Client: The target is an RNA polymerase sigma factor from Eubacteriaceae: MDLEERIHSIQRGDISQFEWIVEEYKNKIFSLAYGYTKDSYLAQDLTQDIFVRLYKNINSFQGQSSFSTWLYRVAKNQCIDWTRRNKKRMENTFLEEGQWDFKDLDIGPEERAIRKEKNQLLYEALESLPEKYRTPLMLFHFQNLSYGEIAEVLDLPSKTVATHLYRGKKLLREKLISKGRGDMLWTALL
The starting minibinder is: NDEEDKKFKKKLKKIRKMIKKKKKKKKKSDDDDSDEIEEEIEALSILLIRLRILYFFYQRRKRQ

Computed backbone of the complex, before any changes:
């Protein structure tokens, strides 16, 4: 069954086809959410809310863009709305953030080491970037969107997206090199 | 581990069955009950989505 047939089936009420959407996009949506929450537990909650929002709004998709573009627009808007609603909470809960990390992290030593080498370095570097560079980089690198698709998602001219990606990649590389992590593997991620 | 995975899968399967059963009931229902059954189907669908995401994060923590 191709993507268009799945979407039409979902719009007719077939929840089983929406489970396929969840399976296909779960990692990508989590990565986007984590970029905004910077906390694994909050990102898990936001991911749930994003997929519920996608389900409730699937009928608004009528082919005006690719499905991926529509999906990431809904997801990105939900992430921004979440940040606005939770700005006070984040500012007031530093100490509680430590507790959340402690209670939410139940992973083995091997998994923690792998996570540190691959994800922590990249997310730390991304966190240090202004949002105007971070969001396009996440969409390009982790969600594999084209420049044109990113432009549609962010409501920016394609030339602006190209400039932001170029400058963002340069800053990201500089951050990774300054941390002594400029080997070919890290450079290739950019 | 495997037992927890089986429990999650059993819950998901049960919710899918409940949705299917209520869809059959909606097709047989008169006009008055149809809207209420549809609300129940939507609530179960949202629960299914949330549980699928919780299961994904459970598996992710187990591997990491």
């Amino acid at each position: 069954m191709d993507l268009e047939e799945r979407i039409h089936s979902i719009q007719r009420g077939d929840i089983s086809q929406f489970e396929w959407i969840v399976e296909e996009y779960k990692n990508k949506i989590f990565s986007l959410a984590y970029g905004y929450t910077k906390d694994s537990y909050l990102a898990q909650d936001l991911t749930q809310d994003i997929f519920v929002r996608l389900y409730k709004n699937i009928n608004s998709f009528q082919g005006q863009s690719s499905f991926s573009t529509w999906l990431y627009r809904v997801a990105k808007n939900q992430c921004i709305d979440w940040t606005r609603r939770n700005k006070k909470r984040m500012e007031n809960t530093f100490l509680e953030e430590g507790q959340w990390d402690f209670k939410d992290l139940d992973i083995g030593p091997e998994e923690r080491a792998i996570r540190k080498e691959k994800n922590q370095l990249l997310y730390e570097a991304l966190e240090s970037l202004p949002e105007k560079y971070r969001t396009p980089l996440m969409l390009f690198h982790f969600q594999n969107l084209s420049y044109g698709e990113i432009a549609e998602v962010l409501d920016l001219p394609s030339k602006t997206v190209a400039t932001h990606l170029y400058r963002g990649k340069k800053l990201l590389r500089e951050k990774l090199i300054s941390k002594g992590r400029g080997d070919m593997l890290w450079t290739a991620l950019l | 581990n495997d037992e927890e995975d089986k429990k999650f899968k059993k819950k998901l399967k049960k919710i899918r069955k409940m949705i299917k059963k209520k869809k059959k009931k909606k097709k047989k229902s008169d006009d008055d009950d149809s809207d209420e059954i549809e609300e129940e189907i939507e609530a179960l669908s949202i629960l299914l989505i949330r549980l699928r995401i919780l299961y994904f994060f459970y598996q992710r923590r187990k591997r990491q």

Consultant: The structures, and every verdict on whether binding rises, falls or holds, are computed rather than measured.

Client: Is the binder candidate R16G/I53Y a gain or a loss for binding?

Consultant: A large predicted loss. In the starting binder, R16 on helix 1 forms a salt bridge with target E19, while I53 on helix 2 nestles among target V22, T47, Q48 and F51. The candidate has no reliable placement. Glycine cannot keep the bridge, and tyrosine may be too bulky for that hollow.

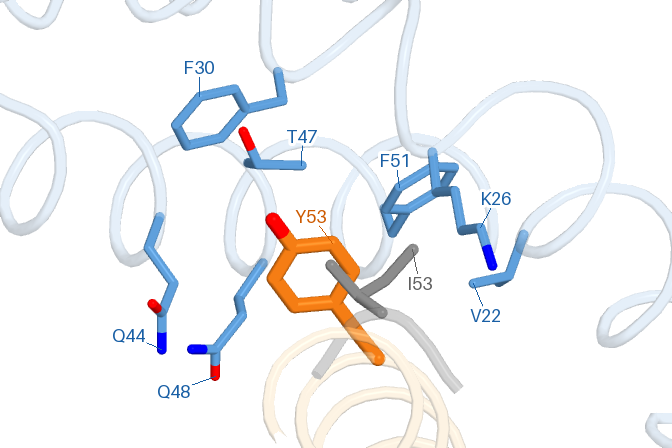
I53Y beside target V22, T47, Q48 and F51, with the old side chain gray, the new one orange and target residues blue. Only one of the repeated predictions is pictured each time, with dashes for its possible hydrogen bonds; the text goes by what most predictions agree on, which may be fewer bonds.

Client: Is K23H/S45L/L48M/Q64T favourable or unfavourable?

Consultant: Strongly unfavourable in the prediction, with no dependable bound arrangement. Originally, binder K23 hydrogen-bonds to the backbone of target G13, S45 to target Y55, and L48 rests against target I15 and E19. Binder Q64 has no stable partner. Leucine may crowd the serine's spot, though any of these mutations could contribute.

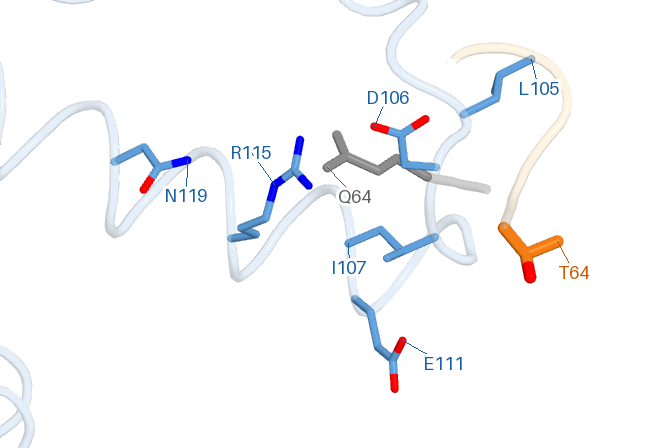
Q64T with target L105, D106, I107, E111, R115 and N119.

Client: Would R50F/Q64S be worth keeping?

Consultant: No, predicted binding falls sharply, and the pose is uncertain. Binder R50 pairs with target D49 and leans on target V52. Phenylalanine could supply greasy surface but no charge, a plausible cost.

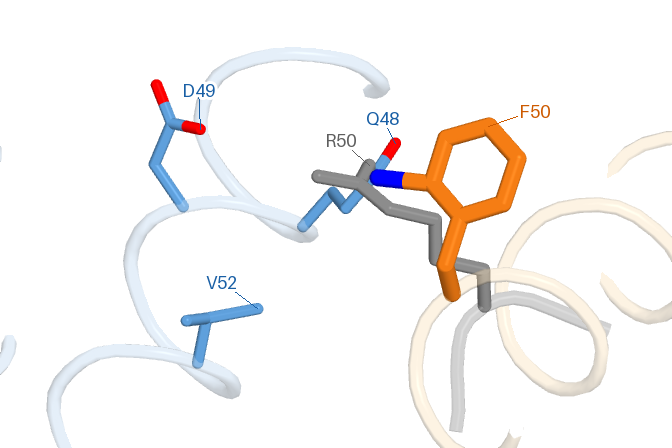
R50F with target Q48, D49 and V52.

Client: Does R16A/R50Q/K62R/Q64N come out as a gain or a loss?

Consultant: A large computed loss. The salt bridges to target E19 and D49 both disappear, which probably outweighs a backbone hydrogen bond between binder Q50 and target Q48. Binder R62 finds no lasting partner, and N64 only grazes target R112. Contacts with target T47 and N27 also go.

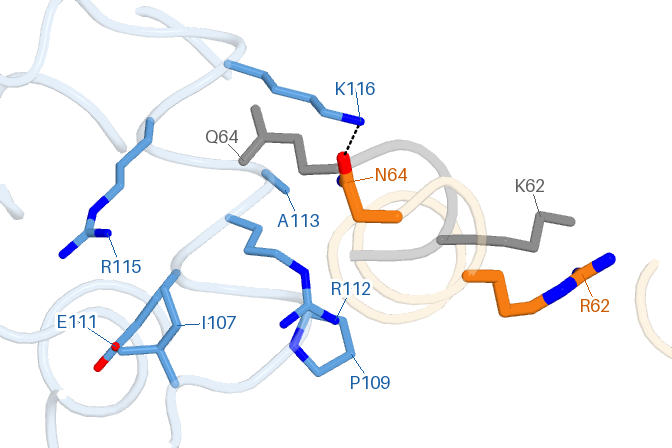
Q64N and K62R with target E111, R112, R115 and K116.

Client: Is K23P/L48I/F57W/Q64N favourable for binding?

Consultant: It is predicted to be very unfavourable, and cannot be placed with confidence. Proline removes the lysine that reaches target G13 and may distort helix 1. Binder F57 fits against target F30, Q44 and T47, where tryptophan might lack room.

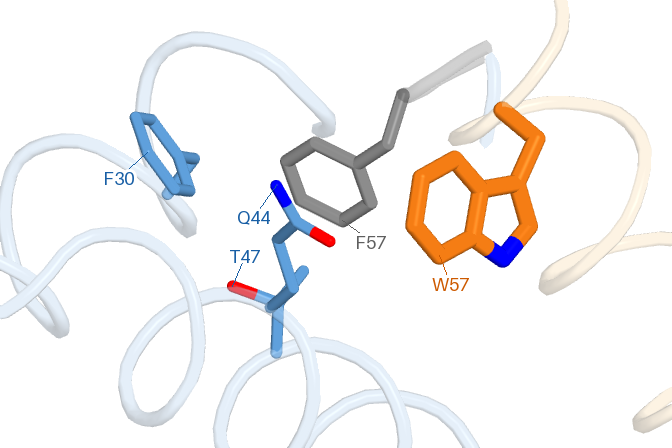
F57W laid onto the earlier design's pose, with target F30, Q44 and T47.

Client: If E42K/F57D were adopted, would it be worth keeping?

Consultant: No, modelled binding declines steeply, and the binder sits differently. Its residue 42 loses a faint touch on target Y55 and K56, while D57 leaves the target's F30 patch and hydrogen-bonds to target Y55. A small charged group seems a poor cover for that aromatic patch.

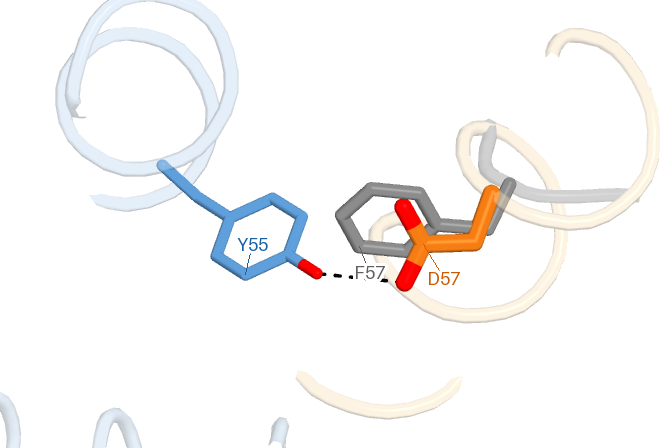
F57D with target Y55, the old binder laid onto the new pose.

Client: Is R50S/F56Q a gain or a loss?

Consultant: A heavy predicted loss, without a trustworthy pose, so the start remains the best design so far. Serine cannot reproduce the salt bridge to target D49, and glutamine lacks the ring that binder F56 lays against target K26 and N27. Either could matter.

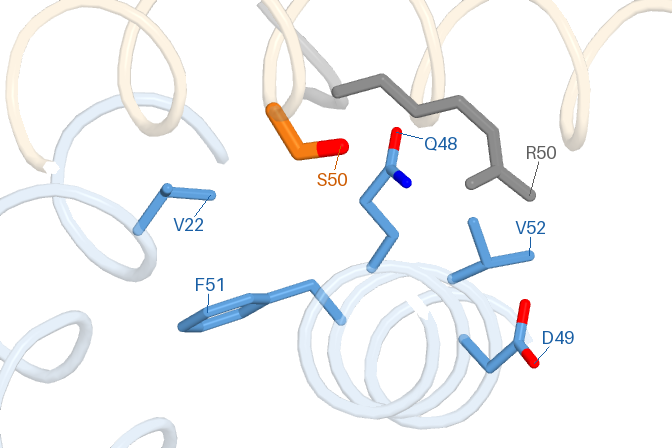
R50S with target Q48, D49 and V52.

Client: Tell me whether L51A/F56W is favourable or unfavourable.

Consultant: Favourable, by prediction, and it becomes the best design so far. Binder W56 keeps target K26 and N27 and also reaches target F30, although binder R60 loses its hydrogen bond to target N27. Binder position 51 makes no steady contact either way. The broader ring is a plausible explanation, but its effect is not isolated.

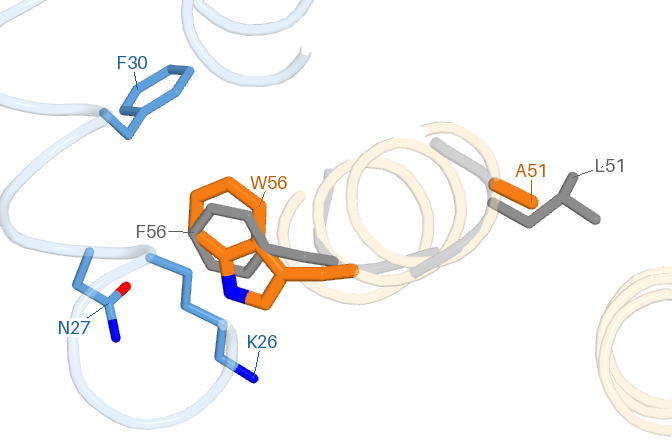
F56W and L51A with target K26, N27 and F30.

Client: Would I46V/R52M be worth adding?

Consultant: Yes, predicted binding improves, and both carry forward. Binder V46 still meets target V52. M52 gives up arginine's salt bridges to target E19 and E23, yet stays against both and adds target V22. Nonpolar packing may repay the lost charge pairs, which often contribute little when exposed to water.

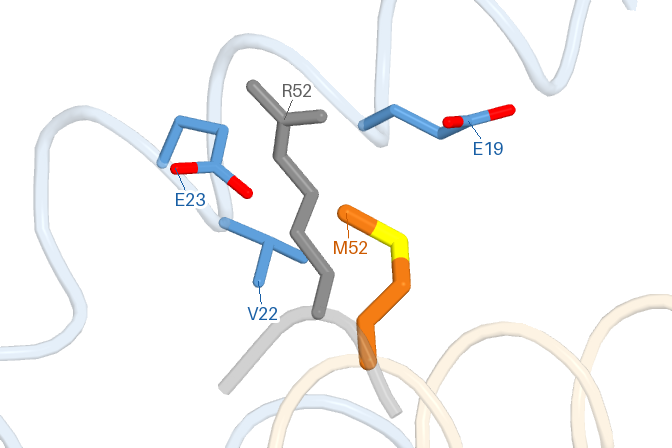
R52M with target E19, V22 and E23.

Client: Is K7R/S45A a gain or a loss?

Consultant: Seemingly neither; the prediction is a wash, so neither is kept. Binder position 7 has no steady partner before or after. A45 still sits against target I15 and Y55 without serine's hydrogen bond to the latter, suggesting that bond is dispensable.

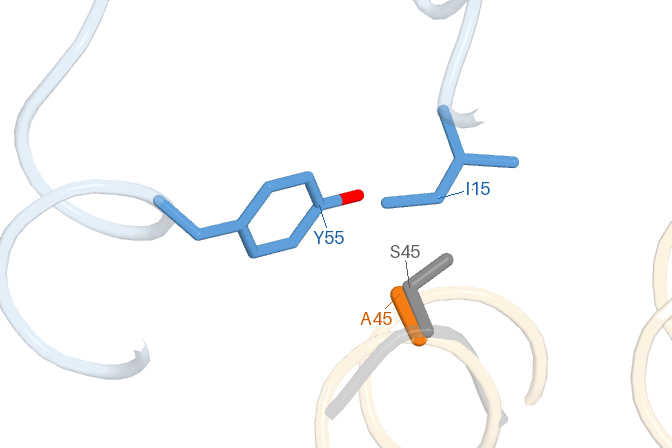
S45A with target I15 and Y55.

Client: Is E42R/M52A favourable or unfavourable?

Consultant: Unfavourable, as modelled. Alanine loses methionine's contacts with target E19, V22 and E23, and binder I53 also parts from target V22. Binder R42 only brushes target Y55, which binder V46 now contacts. Position 52 apparently needs a longer side chain.

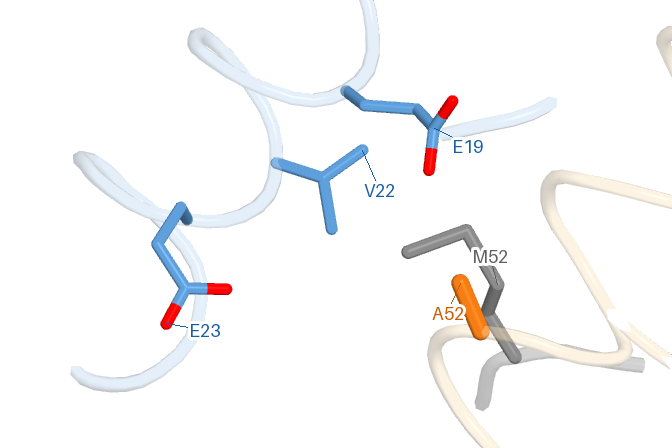
M52A with target E19, V22 and E23.

Client: Would E39K/E40Q/L47A/F57M be worth adopting?

Consultant: Yes, binding is expected to improve, and all four join the best design so far. Binder positions 39, 40 and 47 have no stable contacts before or after. F57 by now lies against target F30, S40, Y41 and Q44; methionine keeps only F30 and Q44, while binder R61 gains hydrogen bonds to target S40 and Q44. Binder R50's bond to target Q48 becomes a backbone one, and I53 loses target V22. Flexible methionine may make room for R61, but the credit belongs to the set.

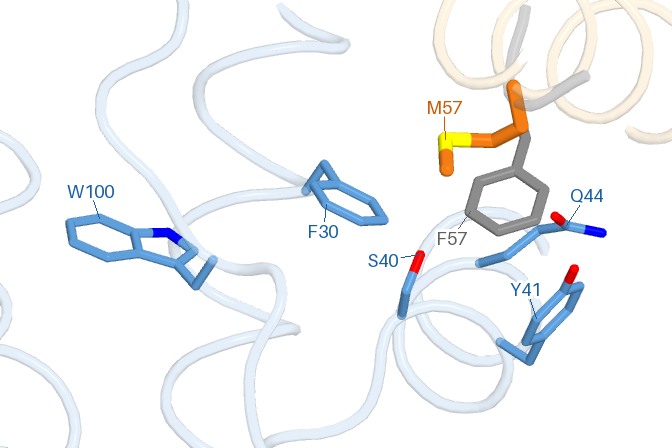
F57M with target F30, S40, Y41 and Q44.

Client: Does K13A/E42V/W56F/R60V bring a gain or a loss?

Consultant: Neither, by prediction, so it is set aside. Binder F56 keeps tryptophan's partners and adds target F102, while residue 60 trades target F30 for target W100 and F102. Binder A13 and V42 make no lasting contact. The new nonpolar contacts may offset the smaller ring.

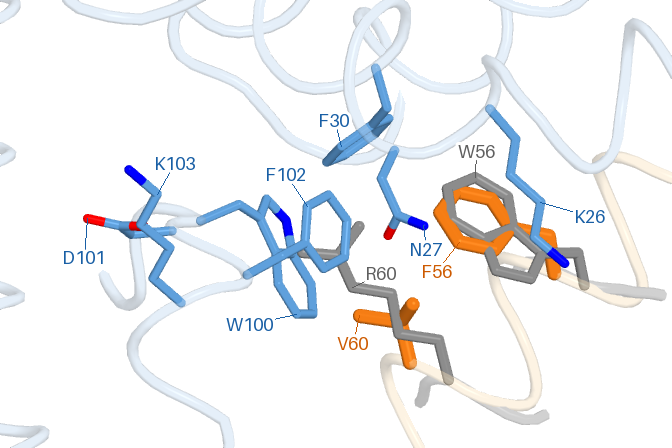
W56F and R60V with target K26, N27, F30, W100 and F102.

Client: Is D33N/S45A/L54R/R60V favourable or unfavourable?

Consultant: It looks neutral in the prediction and is not carried forward. Binder A45 drops the hydrogen bond to target Y55, and R54 only skims target Q44 and Q48, where leucine pressed against Q48. Binder V60 leaves target F30 and, along with M57, reaches target W100, perhaps compensating. Binder position 33 stays uninvolved.

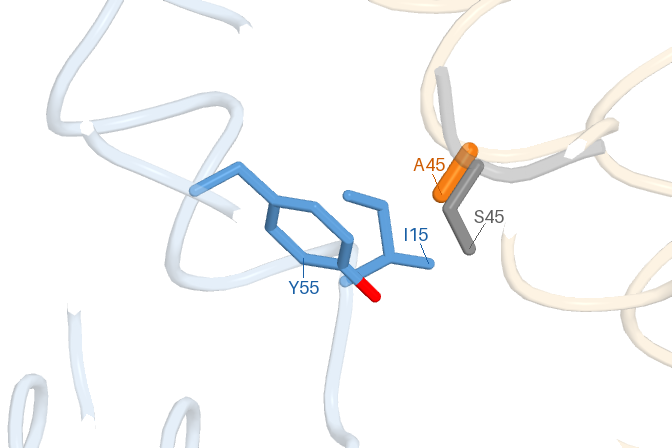
S45A beside target I15 and Y55.

Client: Would I19L/K23Y/L48I/M57H be worth keeping?

Consultant: No, computed binding drops greatly, with no reliable pose. Binder I19 and K23 normally meet target I15 and G13, L48 meets target E19, and M57 covers target F30 and Q44. Reshaping both ends of the interface may be too much, but the cause is unresolved.

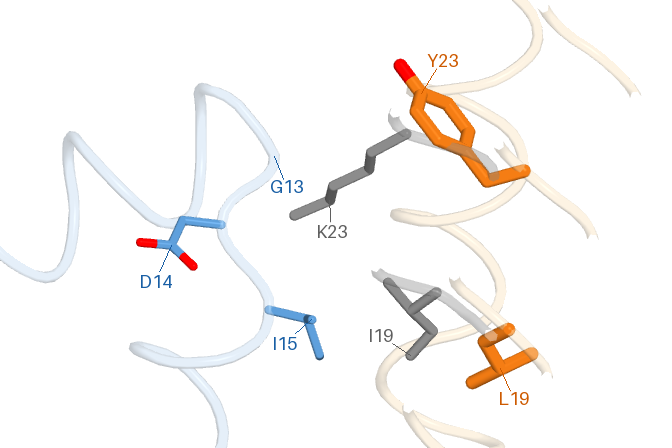
K23Y and I19L laid onto the earlier design's pose, with target G13, D14 and I15.

Client: Is R16E/E42H/L48P/R61L a gain or a loss?

Consultant: A large predicted loss, with the binder's placement uncertain. Its E16 would probably repel target E19, proline may kink helix 2, and leucine cannot make R61's hydrogen bonds to target S40 and Q44. Binder E42 has only glancing contacts to lose.

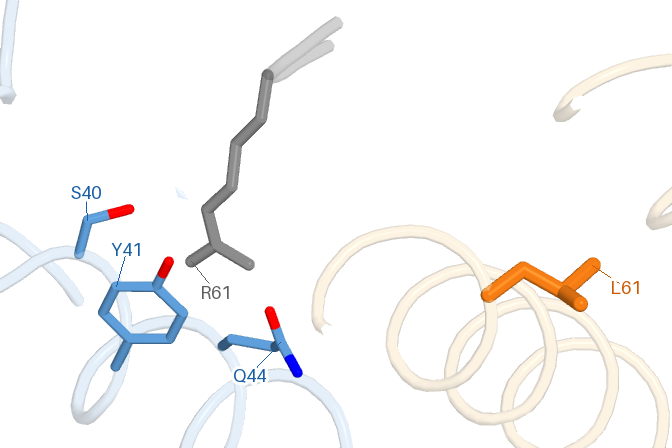
R61L laid onto the earlier design's pose, with target S40, Y41 and Q44.

Client: Which design is best overall?

Consultant: The one carrying E39K/E40Q/I46V/L47A/L51A/R52M/F56W/F57M, predicted to bind far better than the start, with a confidently modelled interface: NDEEDKKFKKKLKKIRKMIKKKKKKKKKSDDDDSDEIEKQIEALSVALIRAMILYWMYQRRKRQ

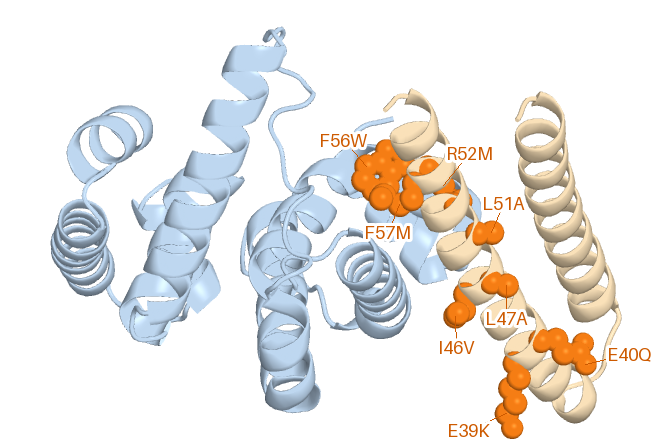
The final complex, target pale blue and binder pale orange, with side chains that differ from the start as orange spheres.

Client: What does this target want from a binder?

Consultant: The predictions favour a nonpolar face on helix 2. Binder I49 and I53 gather around target F51, V46 meets target V52, a long M52 reaches target V22, and an aromatic residue at 56 joins flexible M57 over target F30. Binder position 45 seems best kept small, as serine or alanine.

Around that face, they favour long, positively charged side chains: binder R16 for target E19, R50 for target D49, K23 for the backbone of target G13, and R61 for target S40 and Q44. They argue against losing those partners, putting proline in either helix, shortening 52 to alanine, or placing tyrosine at 53 or aspartate at 57. Because the mutations come in groups, each of these preferences remains an inference.